The binder covered a largely helical surface of the DUF465 domain-containing protein from Alcanivoracaceae, where leucines lay among glutamates, arginines and a histidine, with a short loop at one edge.

Target sequence: MLGEIHSIHHEFPEHHARIDDLARSDPGFRSQIQEHDKLDKRIRGLELRESPIGDEEMEALKRHRLQLKDQILKRLLNGA

Starting nanobody (VHH) sequence: EVQLVESGGGLVQAGGSLRLSCAASGFTFSDNILGWYRQAPGKQRVVVASIAWKGSTYYANSVKGRFTISRDNAKNTVYLQMNSLKPEDTAVYYCARWELLPGGVNRSWGQGTQVTVSS

Here is the predicted structure of the unmutated complex.
């Protein structure tokens, strides 16, 4: 199925409690999650509709989603 | 109203450098993905670099390692530093803002700035 969910909670099921705690106490981290999940929802919408978007443009969106995910993981691992 | 104004283009010898600037207004700059496209004569307009929140970046393979995109949220400006320029980099360069919609991407464009790289 196109449009699989890649939200932060789906990507890091082993970190649910830490994600929730850090998002509650750190507005910057909460913003990163919100932006990642918003971008994920838009990518899923584009894939499900098979909307006319250039291959390199879709690659750029997916690259940005990946970099946001990596930044979030770095915070999770360093925030201990 | 969205406005994107490119500057910094010109004529440069191969191996040289240019820095493009794009002044943006009419939207919340920090909440948008911004990019640089180029259109060579007789070719389609293609993305060469984009930048999103907190500095995440994308580069087309043809410019990776030579071009650097950056943004200054305080000045509402996005930049493209172009190094090691080649004649095949000759094009009109456009600044773009991506508006992500549930079913599509709207692109806002500037007027473009000409970059010409002589051999």
């Amino acid at each position: 199925m196109l449009g699989e969910i890649h939200s932060i909670h789906h990507e890091f099921p082993e970190h649910h409690a830490r994600i929730d705690d850090l998002a509650r106490s750190d507005p910057g981290f909460r913003s990163q999650i919100q932006e990642h999940d918003k971008l994920d929802k838009r990518i899923r919408g584009l894939e499900l509709r098979e909307s006319p978007i250039g291959d390199e443009e879709m690659e750029a969106l997916k690259r940005h989603r990946l970099q946001l995910k990596d930044q979030i993981l770095k915070r999770l691992l360093n925030g201990a | 109203e969205v406005q994107l104004v490119e500057s910094g283009g010109g004529l440069v010898q191969a191996g040289g450098s240019l820095r493009l600037s794009c002044a943006a207004s009419g939207f919340t700059f920090s909440d948008n993905i911004l990019g640089w496209y180029r259109q060579a004569p007789g070719k389609q307009r293609v993305v060469v670099a984009s930048i999103a929140w907190k500095g995440s970046t994308y580069y087309a393979n043809s410019v990776k390692g030579r071009f650097t995109i950056s943004r200054d949220n305080a000045k509402n400006t996005v930049y493209l530093q172009m190094n090691s320029l080649k004649p095949e980099d000759t094009a009109v360069y456009y600044c773009a803002r991506w508006e992500l919609l549930p079913g599509g991407v709207n692109r806002s464009w500037g007027q473009g700035t000409q970059v010409t790289v002589s051999s």

All structures and outcomes here were computed, and no affinity was measured. Numbering runs sequentially along each chain, without an antibody scheme. The nanobody engaged mainly through two of its binding loops, CDR2 and CDR3. Each design was compared with the baseline, the best design up to that point.

## Design 1

The Tyr58Arg/Trp98Asn variant was predicted to perform far worse than the starting baseline. Binder Tyr58 in CDR2 had rested against target Glu59 and Ala60, and Trp98 in CDR3 against target Glu57, Ala60 and Leu61. No reliable pose emerged, perhaps because both aromatic surfaces were lost together.

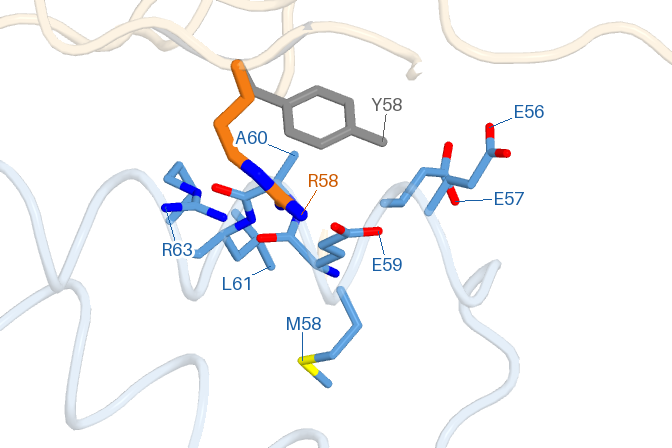
Tyr58Arg overlaid on the earlier pose near target Glu59 and Ala60, with the old side chain gray, the new orange and target residues blue. These views use one predicted model apiece and draw its polar contacts as dashes; only those that persist from model to model count as bonds in the text.

## Design 2

Ala52Leu and Lys54Leu left the modelled hold on the target much tighter. In CDR2, Ala52 had reached only target His64, while Leu52 also met Glu35 and Leu39. Binder Lys54 had grazed target Gln71, whereas Leu54 lay against Ser31 and Glu35. The backbone of binder residues 54 to 56 gained hydrogen bonds to target Glu35, suggesting that the leucines seated the loop around this carboxylate. Both entered the baseline.

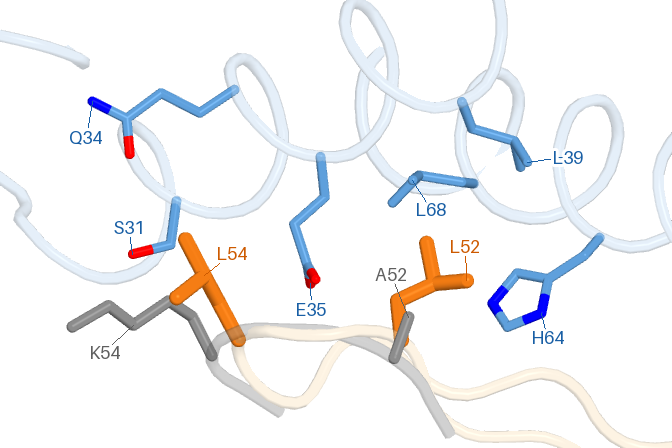
Ala52Leu and Lys54Leu near target Ser31, Glu35 and Leu39, with the old binder overlaid on the new pose.

## Design 3

Leu54Asn with Pro102Tyr was predicted to be strongly detrimental to binding. Binder residue 54 left target Ser31 and Glu35 to hydrogen-bond with Gln71. In CDR3, Tyr102 leaned on target Lys41 and Gly45, where proline had made little contact. The pose shifted and binder Leu52 and Trp53 lost contacts with target Glu35, which probably outweighed the gains.

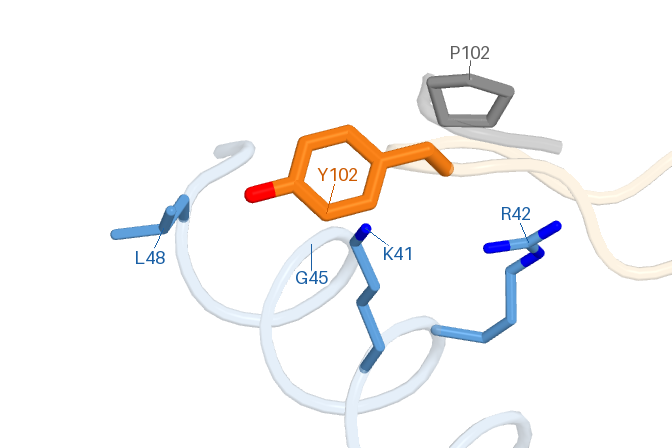
Pro102Tyr beside target Lys41 and Gly45.

## Design 4

Put simply, Leu52Asp and Tyr59Pro made the modelled binder stick far less tightly, with no dependable pose. Aspartate probably brought repulsion where Leu52 had touched target Glu35. Proline may also have distorted the backbone through which binder Tyr59 had bonded to target Gln67.

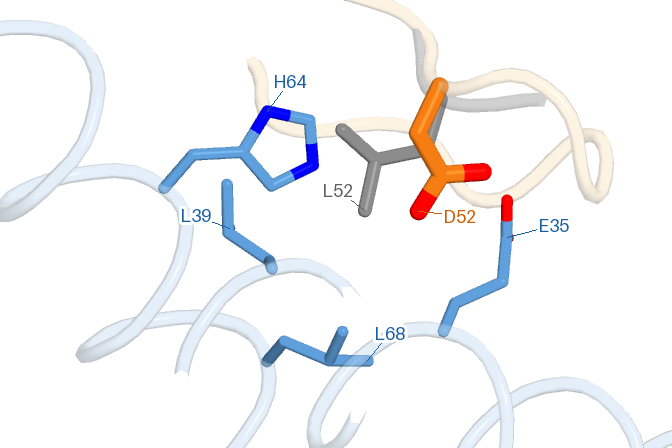
Leu52Asp overlaid on the earlier pose near target Glu35, Leu39 and His64.

## Design 5

The bottom line on Gly104Ala and Val105Ile was essentially unchanged predicted binding. In CDR3, residue 104 still only brushed target Leu46 and Ser51, and Ile105 kept valine's contacts with target Leu46 and Ile53. Neither conservative mutation was carried forward.

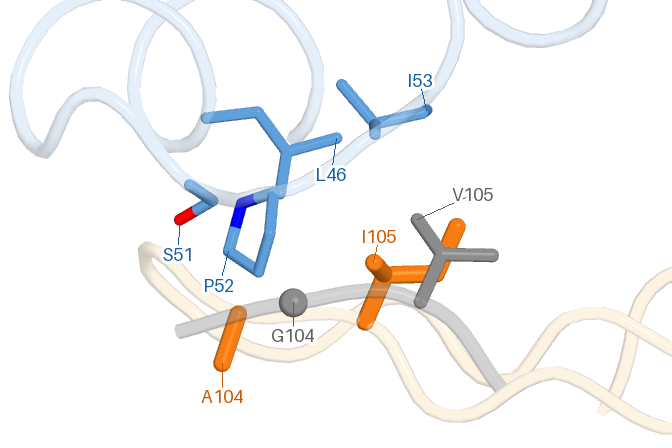
Gly104Ala and Val105Ile near target Leu46, Ser51 and Ile53.

## Design 6

The Tyr58Leu/Trp98Gln variant performed better than the baseline in the predictions and replaced it. Binder Tyr58 had spanned target Arg63, His64 and Gln67; Leu58 kept only His64, but the neighbouring binder Thr57 gained backbone hydrogen bonds to His64 and Gln67. Binder Trp98 had only skimmed the target in this baseline, so trading it for a glutamine that bonded to target Glu57 may have cost little. Either mutation could have supplied the gain.

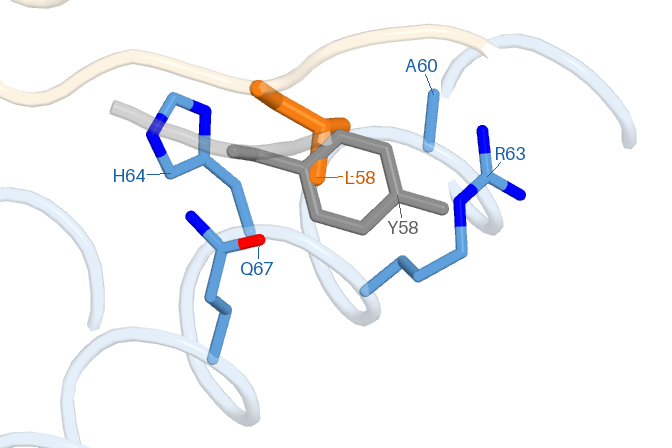
Tyr58Leu beside target Arg63, His64 and Gln67.

## Design 7

Leu54Arg and Ser56Tyr left the computed hold much looser, and the pose uncertain. Binder Leu54 had covered target Ser31 and Glu35, while Ser56 had hydrogen-bonded to Glu35 and touched target Leu68. A tyrosine ring may have been too bulky for that space.

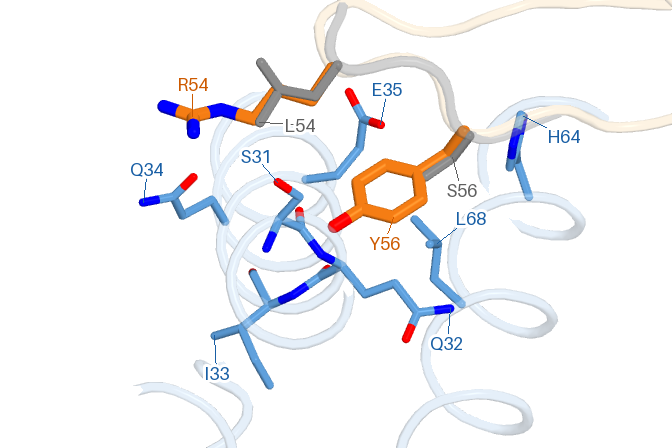
Leu54Arg and Ser56Tyr overlaid on the earlier pose near target Ser31, Glu35 and Leu68.

## Design 8

Gln98Trp with Val105Leu was predicted to benefit binding. Binder residue 98 gave up its hydrogen bond but now lay across target Glu57, Ala60 and Leu61. Binder Leu105 exchanged target Leu46 for Glu57, kept Ile53, and formed a backbone-to-backbone hydrogen bond with Pro52. Together, the larger side chains appeared to seat CDR3 more fully, and both joined the baseline.

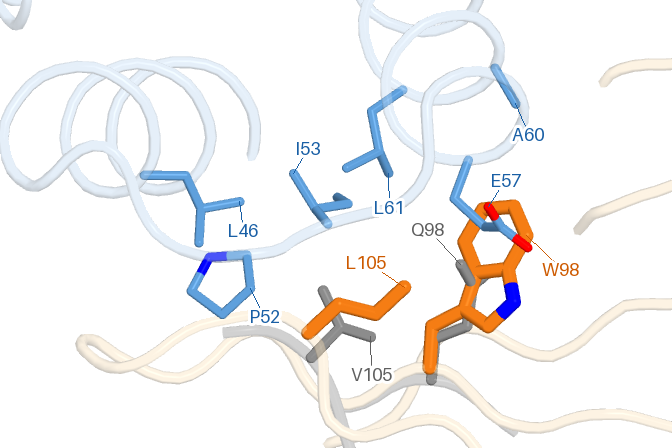
Gln98Trp and Val105Leu near target Pro52, Ile53, Glu57 and Leu61.

## Design 9

Leu52Ala and Leu58Tyr, both reversions, were expected to make the binder stick far less tightly. Binder Ala52 no longer reached target Glu35, and Tyr58 traded target His64 for Glu59. CDR3 also lost its hydrogen bonds to target Ser51 and Pro52, suggesting that CDR2 packing influenced the whole interface.

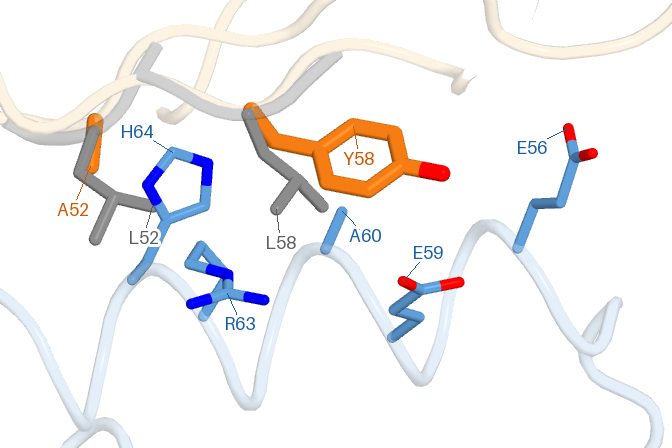
Leu52Ala and Leu58Tyr near target Glu59, Ala60 and His64, with the old binder overlaid on the new pose.

## Design 10

For Leu54Glu and Gly104Tyr, the verdict was much poorer predicted binding, without a trustworthy pose. Glutamate replaced a leucine that had lain against target Glu35, plausibly setting like charges together. Binder Gly104 had only grazed target Leu46, Ser51 and Pro52, but its flexibility may have mattered.

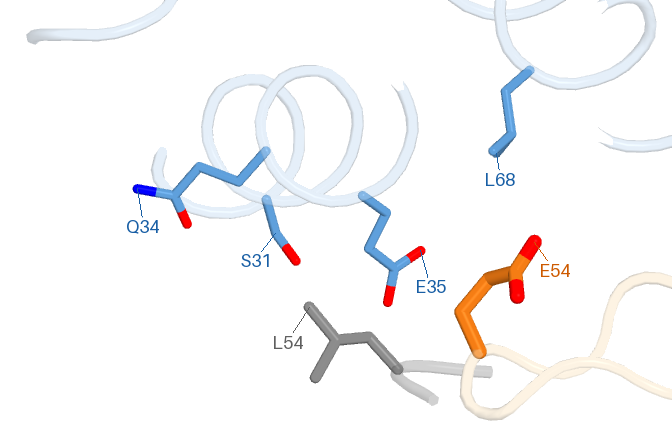
Leu54Glu near target Ser31, Gln34 and Glu35.

## Design 11

The Ile51Val/Ser56Gly variant was computed to perform far worse than the baseline. Binder residue 51 had little target contact before or after. Gly56 kept the backbone hydrogen bond to target Glu35 but lost serine's side-chain bond and its packing against Glu35 and Leu68. That seemed the likelier cause, though it was not isolated.

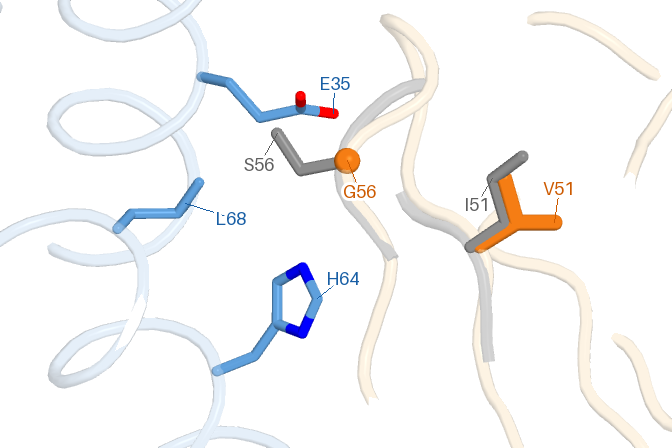
Ile51Val and Ser56Gly near target Glu35, His64 and Leu68.

## Design 12

Trp53Gln and Trp98Tyr left the predicted grip far looser, and no convincing pose was found. Binder Trp53 had covered target Lys38 and Leu39, and Trp98 had covered target Glu57, Ala60 and Leu61. Shrinking both probably removed too much nonpolar surface from the two loops.

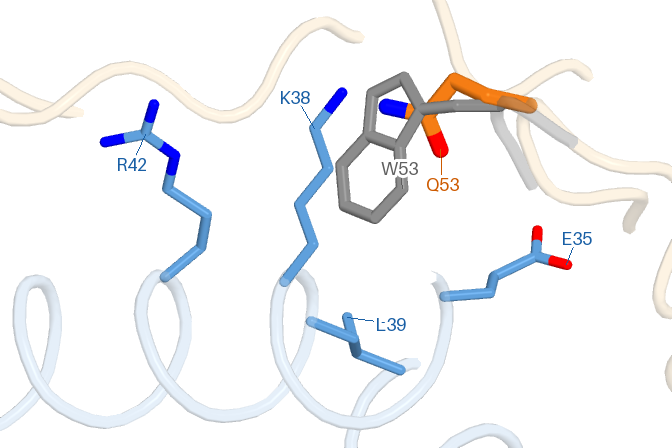
Trp53Gln near target Glu35, Lys38 and Leu39.

## Design 13

Leu58Tyr with Arg107Phe was modelled as detrimental to binding. Binder Tyr58 exchanged target Ala60 for Gln67. In CDR3, Phe107 still touched target Glu57 but could not replace arginine's salt bridge, and binder Leu105 lost target Pro52 and Glu57. The missing charge may have contributed, as may the bulkier residue 58.

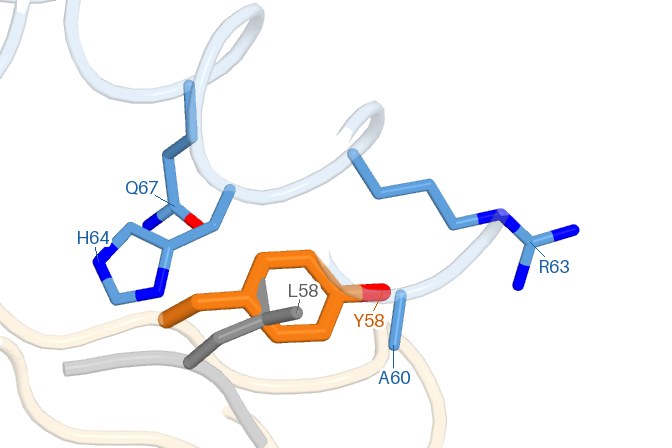
Leu58Tyr beside target Ala60, Arg63, His64 and Gln67.

## Design 14

In short, Ser50Asn and Ser56Glu made the modelled binder stick much less tightly, leaving its placement unresolved. These CDR2 serines had hydrogen-bonded to target His64 and Glu35, respectively. Larger side chains may have crowded both sites, and Glu56 probably repelled target Glu35.

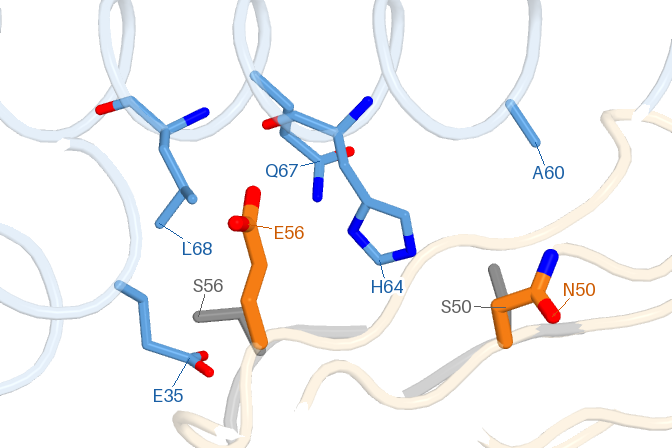
Ser50Asn and Ser56Glu overlaid on the earlier pose near target Glu35 and His64.

## Design 15

The result for Leu54Gly and Leu100Phe was poorer predicted binding. Binder Gly54 retained the backbone bond to target Glu35 but lost leucine's packing on Ser31 and Glu35. In CDR3, Phe100 added target Leu46 to Arg42 and Leu61, yet lost the backbone bond to Arg42. The extra aromatic contact apparently did not compensate.

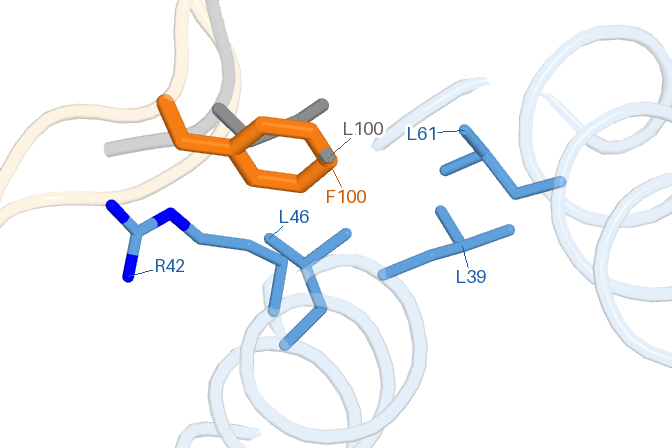
Leu100Phe among target Leu39, Arg42, Leu46 and Leu61.

## Design 16

The Thr57Ser/Leu58Asp variant was predicted to perform about on par with the baseline, which was retained. Binder Ser57 preserved the backbone bond to target Gln67. Asp58 lost target Ala60 but gained a salt bridge to Arg63 and a hydrogen bond to Gln67, seemingly an even exchange of nonpolar for polar contact.

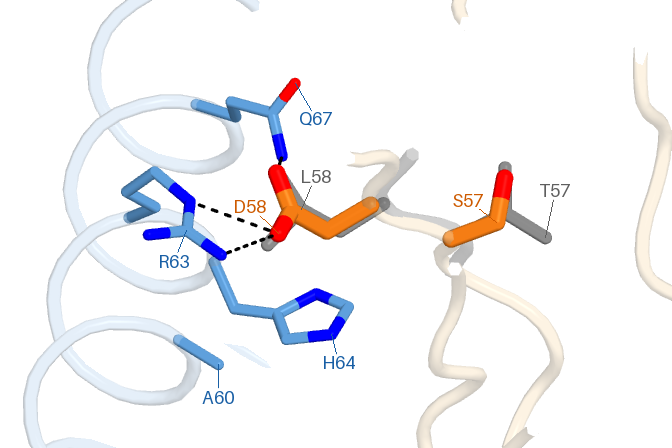
Thr57Ser and Leu58Asp beside target Arg63, His64 and Gln67.

## Design 17

Ser50Asp and Ser56Lys left the computed hold far looser, with no credible pose. Both removed small binder hydroxyls that had bonded to target His64 and Glu35. Lysine's charge should have suited Glu35, so size may have been the obstacle, although Asp50 could equally have been responsible.

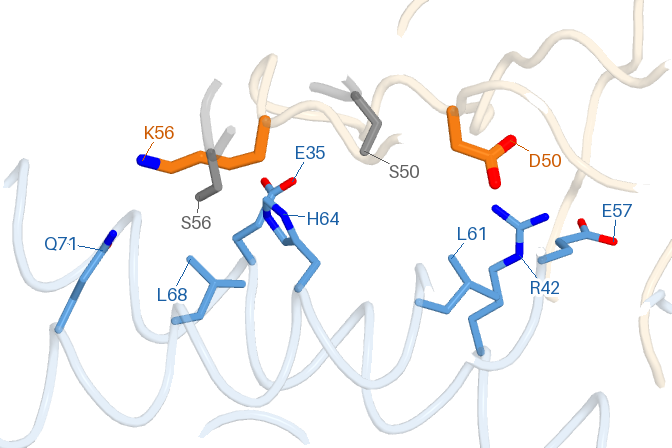
Ser50Asp and Ser56Lys near target Glu35, His64 and Leu68.

## What the predictions favored

The best design came from Design 8, carried Ala52Leu, Lys54Leu, Tyr58Leu and Val105Leu, and was predicted to bind far better than the start, with a confidently modelled interface.

Final sequence: EVQLVESGGGLVQAGGSLRLSCAASGFTFSDNILGWYRQAPGKQRVVVASILWLGSTLYANSVKGRFTISRDNAKNTVYLQMNSLKPEDTAVYYCARWELLPGGLNRSWGQGTQVTVSS

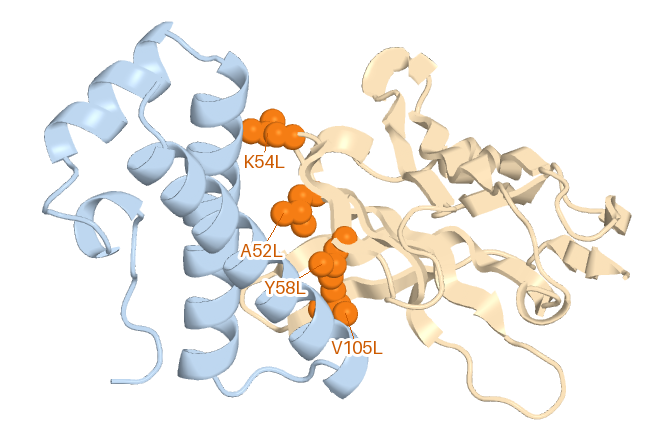
The whole final complex, with the target pale blue, the binder pale orange and side chains differing from the start as orange spheres.

Because mutations came in pairs, preferences at single positions remained inferences. The predictions favored a CDR2 whose backbone surrounded target Glu35 with hydrogen bonds, supported by the nonpolar binder residues Leu52, Trp53 and Leu54. Small hydroxyl side chains suited binder positions 50 and 56, facing target His64 and Glu35. Binder position 58 was more permissive, accepting leucine or an aspartate paired with target Arg63.

In CDR3, the predictions favored Trp98 and Leu100 over target Leu61, Leu105 beside the target's Pro52–Ile53 loop, and a positive Arg107 against target Glu57. They argued against acidic residues at binder positions 52, 54 and 56, small or polar replacements for Leu52 and Leu54, enlarging either serine or removing the hydroxyl of Ser56, and giving up both interface tryptophans at once.